# Fitting a nanobody to a DprA winged helix domain

The surface we are looking at is the largely hydrophobic face of one helix, together with the strands and an arginine beside it. It belongs to a DprA winged helix domain-containing protein from Caulobacteraceae, and our binder is a nanobody. Every structure and outcome here is computed rather than measured, and the predictions may be mistaken.

The target: MEDVLRALESFGGFREPERPFAPSPVPDTEIDAVRERVAALLSPTPVSRDELVRAAGAPASVVFAALVELTLAGRAELLPGGLVAGL

The starting nanobody: QVQLQESGGGLVQAGGSLRLSCTYSGQYGRLQGMGWFRQAPGKERETVATIYTSSGSTQYADAVKGRFTISRDNAKDTVYLEMNSLKPEDTAVYYCASVDMDRDGNLQLNWGQGTQVTVSS

Co-folded model of the target and the binder:
């Protein structure tokens, strides 16, 4: 799948700010692979987002996109302090 | 901060159609994705359909594939769930949810209050 022109267009009324608050475009197949790697790292024991990035061996933006997918799929729980647990 | 308001629920005959709406407001971070969830009496809440802002891609639960379509109106900060070929098994409270990233880079999951969908035979 092609990235959507750097993910710069038409997302929820946001425009890309001059500073990069929007993630870089990421192919769906790369996110799928990282998603499953991140899911395998999750357990009922909370872990920080930074540790997940280190352990997954992927760019932070890809790990965050994977966490969004896992959260909306009901496979991850977002906890206070930036912690994440597996469901 | 973030407010989600569902609408469009109601009573419909089996085989019928319904369109749910979810309006997203009060955003102070960056929206990452939205989804529809449902909870039938005595069951756990389950994911129905999701849409992601970075790719525009969608995902569906197996039970609704081919019958439900999630879509987003970027101009109105609104996400829709078009529900066709409805079955009594689709009876549930339907919730809208969003995942946002705050300025510290932390992800936040937000829920709407839910809207009842009842499918009669």
């Amino acid at each position: 799948m092609e990235d959507v022109l750097r993910a710069l267009e038409s997302f929820g009324g946001f425009r890309e700010p001059e500073r990069p608050f929007a993630p870089s475009p990421v192919p769906d197949t790369e996110i799928d692979a990282v998603r499953e790697r991140v899911a395998a790292l999750l357990s009922p024991t909370p872990v920080s987002r930074d540790e997940l990035v280190r352990a997954a061996g992927a760019p932070a933006s890809v790990v965050f996109a994977a966490l969004v997918e896992l959260t909306l799929a009901g496979r991850a729980e977002l906890l206070p302090g930036g912690l994440v647990a597996g469901l | 901060q973030v407010q989600l308001q569902e609408s469009g629920g109601g009573l419909v005959q089996a085989g019928g159609s319904l369109r749910l709406s979810c309006t997203y407001s009060g955003q102070y971070g960056r929206l990452q994705g939205m989804g529809w969830f449902r909870q039938a009496p005595g069951k756990e809440r389950e994911t129905v359909a999701t849409i992601y802002t970075s790719s525009g891609s969608t995902q569906y639960a197996d039970a609704v594939k081919g019958r439900f379509t999630i879509s987003r109106d970027n101009a109105k900060d609104t996400v829709y769930l078009e529900m066709n070929s409805l079955k009594p098994e689709d009876t549930a409270v339907y919730y809208c949810a969003s995942v946002d990233m705050d300025r510290d880079g932390n992800l936040q999951l937000n829920w709407g209050q839910g809207t009842q969908v009842t499918v009669s035979s």

Numbering is sequential along each chain, with no antibody scheme. At the outset, the binder's F37, T50, Y52 and V99 surround target L72, while its T47 hydrogen-bonds to the backbone at the end of that helix. CDR3 reaches across to target R49, F64 and L78. Each step modifies the best design so far, which we call the parent sequence.

## 1. G29Y

We begin in CDR1 with G29Y, at a glycine that makes no lasting contact. Carrying the tyrosine, the complex appears less stable in the model. The ring finds no partner and the binder shifts. Perhaps the loop needs glycine's flexibility; the contacts do not tell us.

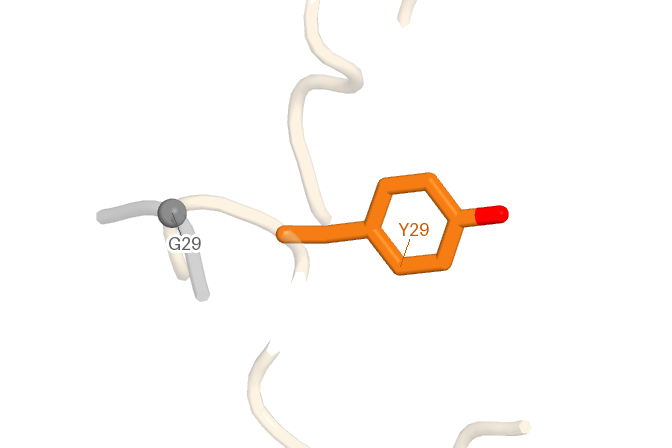
G29Y, with no target residue close enough to draw; close-ups show the old side chain in gray, the new in orange and target residues in blue. In every panel, a dashed line is a polar contact in that particular model; only those that persist from model to model count as bonds in the text.

## 2. Y52F

Y52F removes the hydroxyl from a CDR2 tyrosine lying against target V68, E69 and L72. Here the substitution keeps predicted binding about steady. Phenylalanine holds the same neighbors despite some movement, so the hydroxyl seems dispensable.

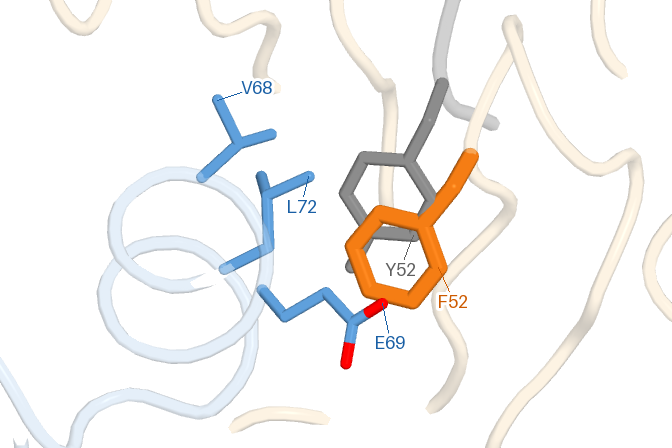
Y52F with target V68, E69 and L72.

## 3. Q27K

Q27K puts a positive charge on a CDR1 position that has no regular partner. Bearing it, the binder is expected to bind with roughly unchanged strength. The binder moves, but lysine also stays clear of the target, presumably leaving its charge in water.

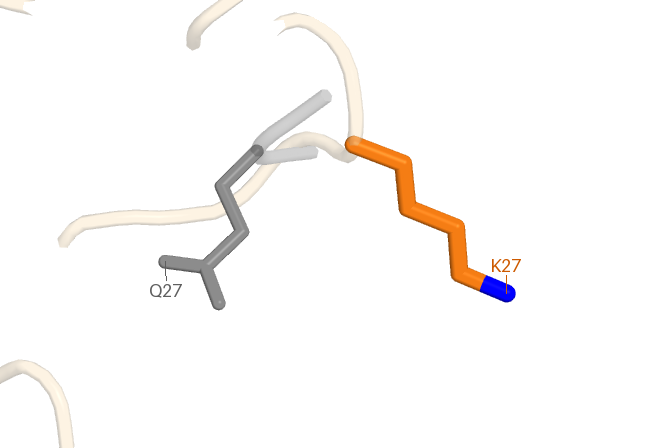
Q27K, with the old binder laid onto the new pose and no target residue near enough to show.

## 4. T53I

T53 in CDR2 also lacks a consistent contact, and T53I makes it hydrophobic. The modelled complex comes out less stable. Isoleucine gains nothing itself, and as the binder repositions, its Y52 leaves target E69 and L72 for A65. The cost may come from disturbing that neighbor.

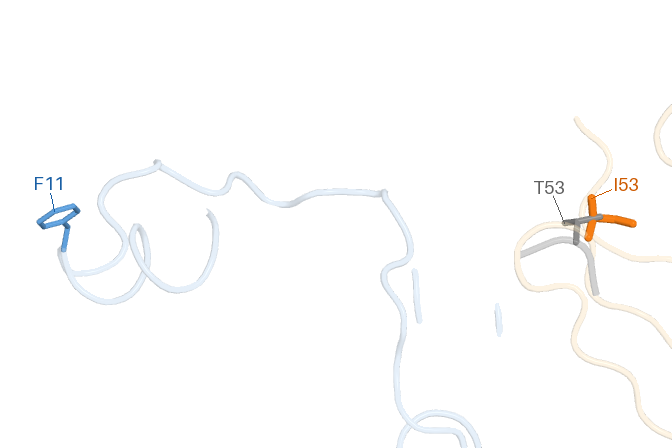
T53I with target F11.

## 5. Q27F

We return to the unengaged Q27 with Q27F. Predicted binding holds about level. In an altered pose, the ring does reach target F11, but this peripheral contact apparently adds little. Position 27 tolerates both a charge and a ring.

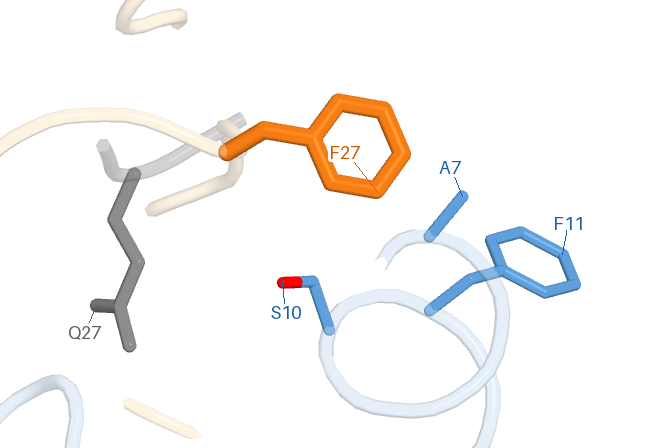
Q27F with target A7, S10 and F11, the old binder laid onto the new pose.

## 6. Y52M

Y52M replaces the ring over target V68, E69 and L72 with a flexible, unbranched side chain. The binder is now predicted to bind far more strongly. It resettles, with methionine against A65, V68 and E69. Since phenylalanine made little difference, the likely advantage is shape: methionine can follow the helix surface more closely than a rigid ring. Y52M enters the parent sequence.

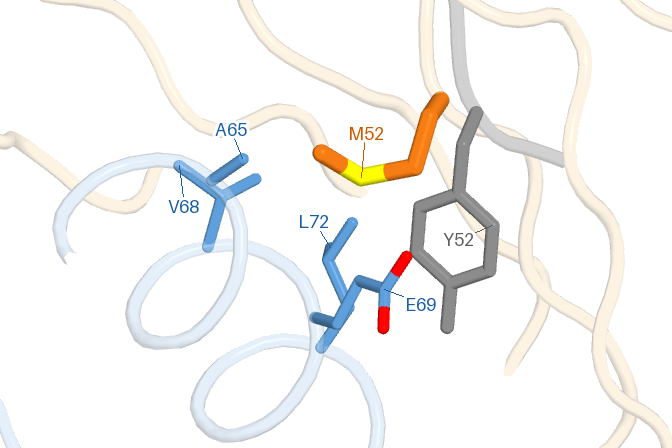
Y52M with target A65, V68, E69 and L72.

## 7. L31F and G105D

Now we take L31F, at a CDR1 leucine without a persistent contact, together with G105D, at a CDR3 glycine whose backbone hydrogen-bonds to target R49. Carrying both, the computed complex appears less stable. The binder shifts, F31 finds no partner, and D105 keeps the backbone bond without adding a salt bridge. Losing glycine may strain the loop, but we cannot separate the two substitutions.

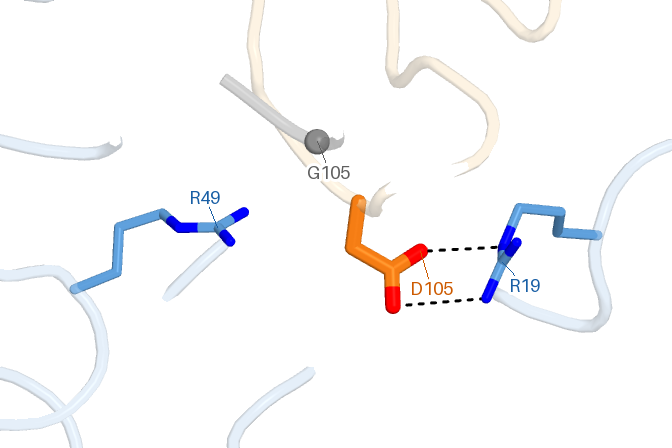
G105D with target R19 and R49.

## 8. N106G

N106G removes a CDR3 side chain that only brushes target R49 and G82. Here the substitution lowers predicted binding. The binder moves, retaining just a faint touch on R49 at this position. Glycine may make the loop too loose.

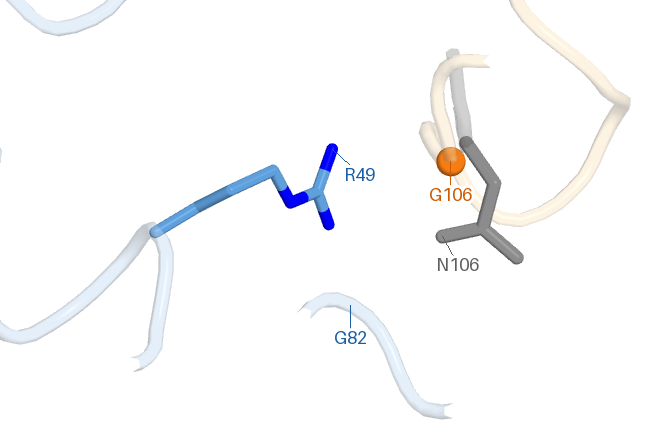
N106G with target R49 and G82.

## 9. N106D

N106D gives that same asparagine, lightly touching target R49 and G82, a negative charge. The binder is expected to bind about as strongly as before. Aspartate forms a salt bridge with R49, yet stripping water from the charges may cancel the benefit. The parent sequence keeps asparagine.

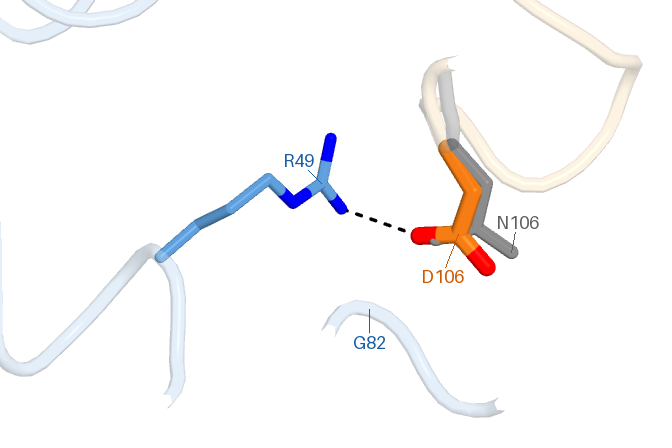
N106D with target R49 and G82.

## 10. G33L

G33L adds bulk in CDR1 where glycine just grazes target V68 and L72. The predicted complex is far less stable. No reliable binding arrangement emerges, so we have no new contacts to read. Probably there is no room for leucine so close to the helix.

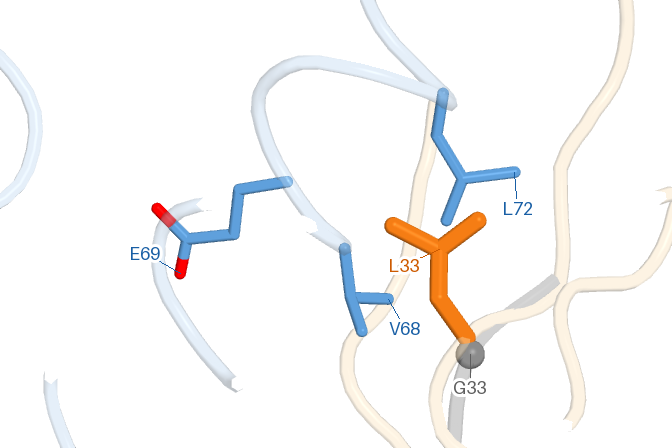
G33L laid onto the earlier design's pose, with target V68, E69 and L72.

## 11. T53Y and L109Y

T53Y and L109Y introduce tyrosines at the unengaged CDR2 threonine and at a CDR3 leucine resting on target T71. Together they lower predicted binding sharply. The model cannot place the binder with confidence. Either ring could cause crowding, and we cannot assign the loss to one.

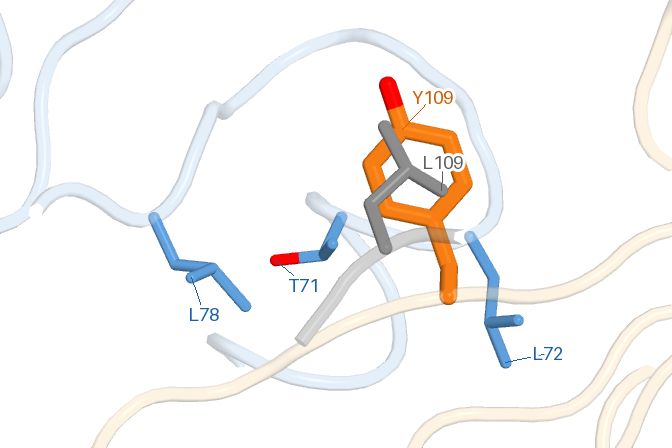
L109Y with target T71, L72 and L78.

## 12. L107I

L107 in CDR3 nestles among target L67, V68 and L78, and L107I moves its branch point toward the backbone. Bearing this isomer, the binder is predicted to bind far less strongly. Its placement becomes uncertain. Both residues are hydrophobic and equal in size, so the site seems sensitive to shape.

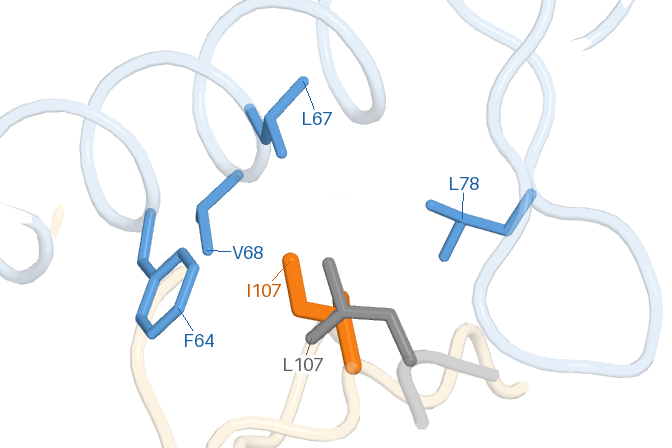
L107I with target F64, L67, V68 and L78.

## 13. Q32M and S57R

Q32M changes a CDR1 glutamine lying on target V68, while S57R changes a CDR2 serine that skims target E69. With both, the modelled complex appears more stable, and both join the parent sequence.

The binder's M32 stays on V68. Its R57 forms salt bridges with target D28, D32 and E69 and leans on I31, although target R35 brings a like charge nearby. As the binder adjusts, its M101 meets target L8 and its N106 hydrogen-bonds to R49. Arginine suits this acidic patch and methionine suits valine, but this step cannot divide the credit.

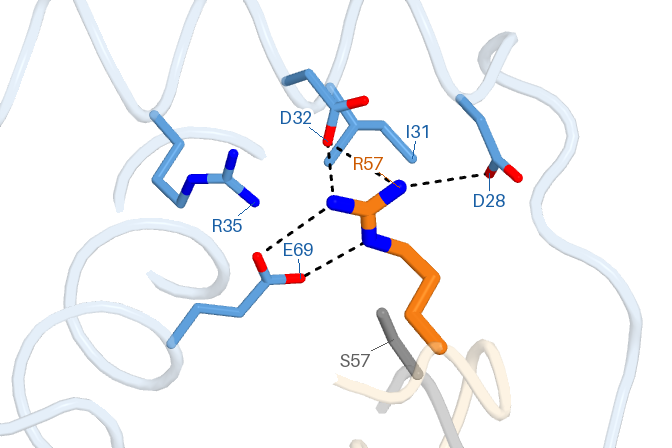
S57R with target D28, I31, D32, R35 and E69.

## 14. L109G

L109G deletes the leucine side chain covering target T71. Here predicted binding falls. Glycine leaves only a marginal contact with target L78, so the lost packing, perhaps with added flexibility, is the likely cost.

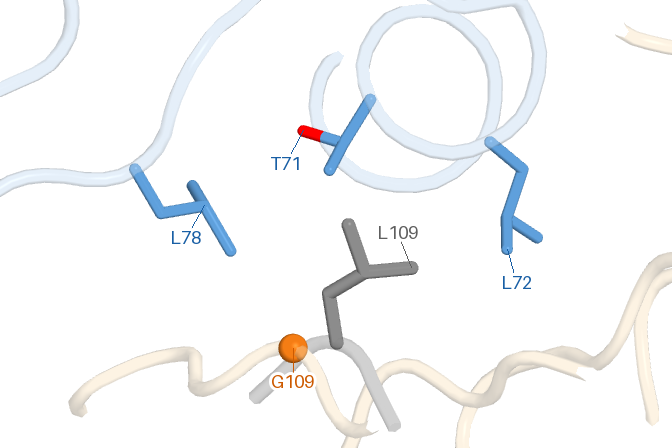
L109G with target T71, L72 and L78.

## 15. S54N

S54N alters a CDR2 serine whose backbone hydrogen-bonds to the backbone of target A22. The binder's computed strength is essentially unchanged. Asparagine loses that bond and merely grazes target S10 and F11, suggesting that this edge contributes little.

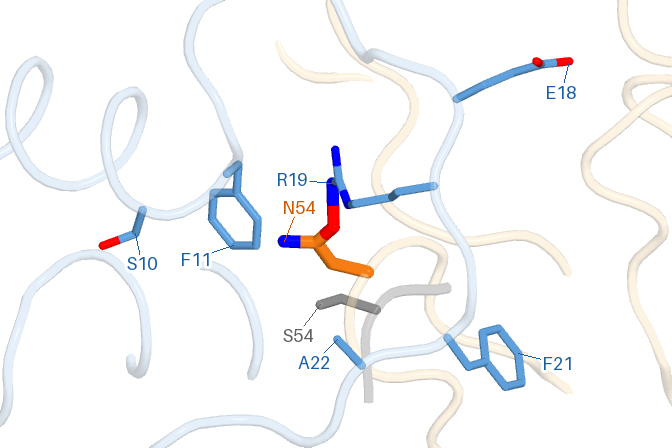
S54N with target residues including S10, F11 and A22.

## 16. L109I

L109I tries an isomer of the leucine on target T71. The complex appears about as stable in the model. Isoleucine lightly touches T71 and L78, and the binder shifts, losing its M101 contact with target L8 and its N106 bond to R49. Position 109 seems to need some hydrophobic bulk, with more freedom of shape than 107. We keep leucine.

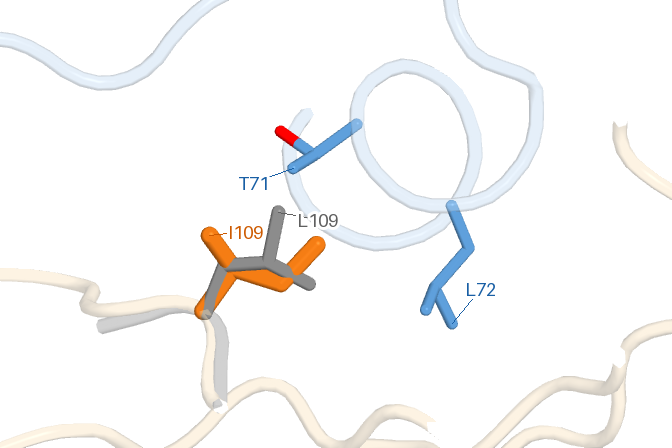
L109I with target T71 and L72.

## 17. R57I

R57I removes the arginine that pairs with target D28, D32 and E69 and lies against I31. Here predicted binding drops steeply. Isoleucine makes only glancing contact with D28, I31 and E69, and the salt bridges vanish. This supports a need for reach and positive charge, though it does not tell us what Q32M contributes.

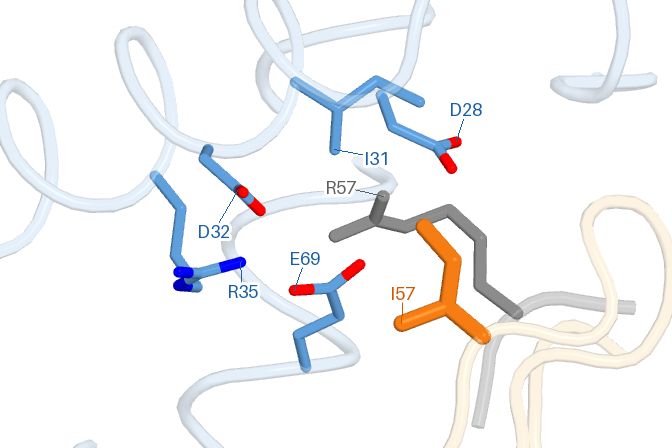
R57I with target D28, I31, D32, R35 and E69.

## 18. D104M

D104M replaces a CDR3 aspartate that has no settled partner. Bearing methionine, the binder is expected to bind much as before. The new side chain only skims target R49, probably too lightly to matter.

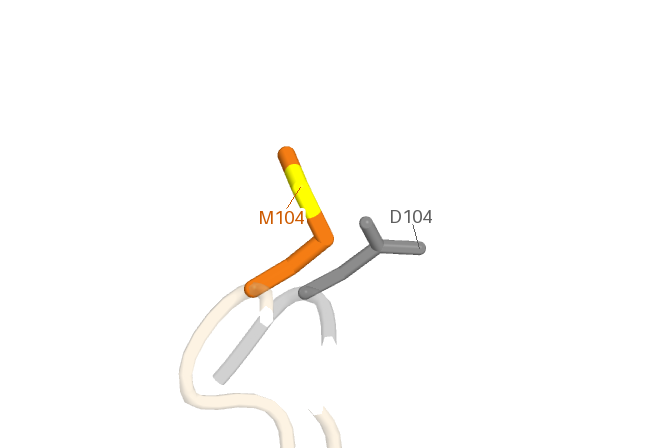
D104M, with no target residue close enough to draw.

## 19. M101W

M101W enlarges the CDR3 methionine that, in the parent sequence, contacts target L8. The modelled complex appears more stable. The binder shifts, and tryptophan lies against target R49 and F64. Its broad ring plausibly suits both an aromatic neighbor and arginine's flat, charged group. We carry M101W forward.

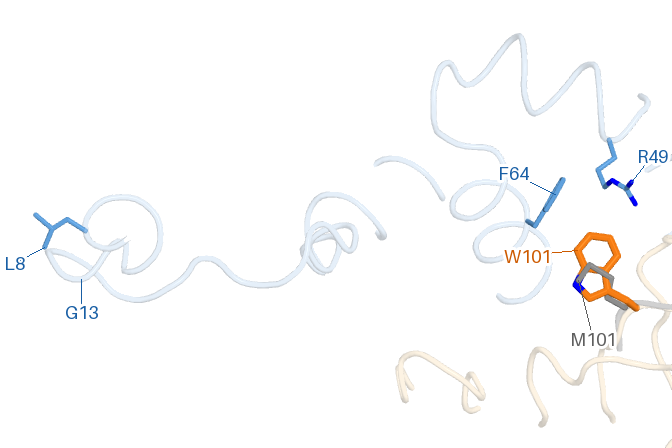
M101W with target L8, G13, R49 and F64.

## What this target wants

The best design combines Q32M, Y52M, S57R and M101W. It has a confidently modelled interface and is predicted to bind far better than the starting nanobody.

Its sequence: QVQLQESGGGLVQAGGSLRLSCTYSGQYGRLMGMGWFRQAPGKERETVATIMTSSGRTQYADAVKGRFTISRDNAKDTVYLEMNSLKPEDTAVYYCASVDWDRDGNLQLNWGQGTQVTVSS

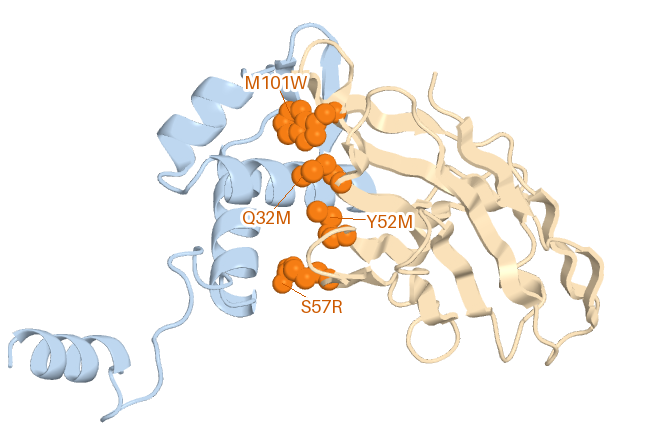
The whole final complex, with the target pale blue, the binder pale orange and side chains that differ from the start as orange spheres.

The predictions favor close hydrophobic cover along the helix bearing target V68 and L72. On the binder, that means flexible methionine at 52, leucine at 107, and leucine or isoleucine at 109. The binder's M32, F37, T50 and V99 complete that cover, and its T47, Q59 and G105 make hydrogen bonds, though none of these is tested alone.

Beside the helix, the predictions favor arginine at binder position 57, facing the target's acidic patch, and tryptophan at 101, against target R49 and F64. They argue against bulk at the binder's glycines 29 and 33, isoleucine at 53, 57 or 107, and glycine at 106 or 109. An extra contact at the rim, even a salt bridge, need not improve predicted binding.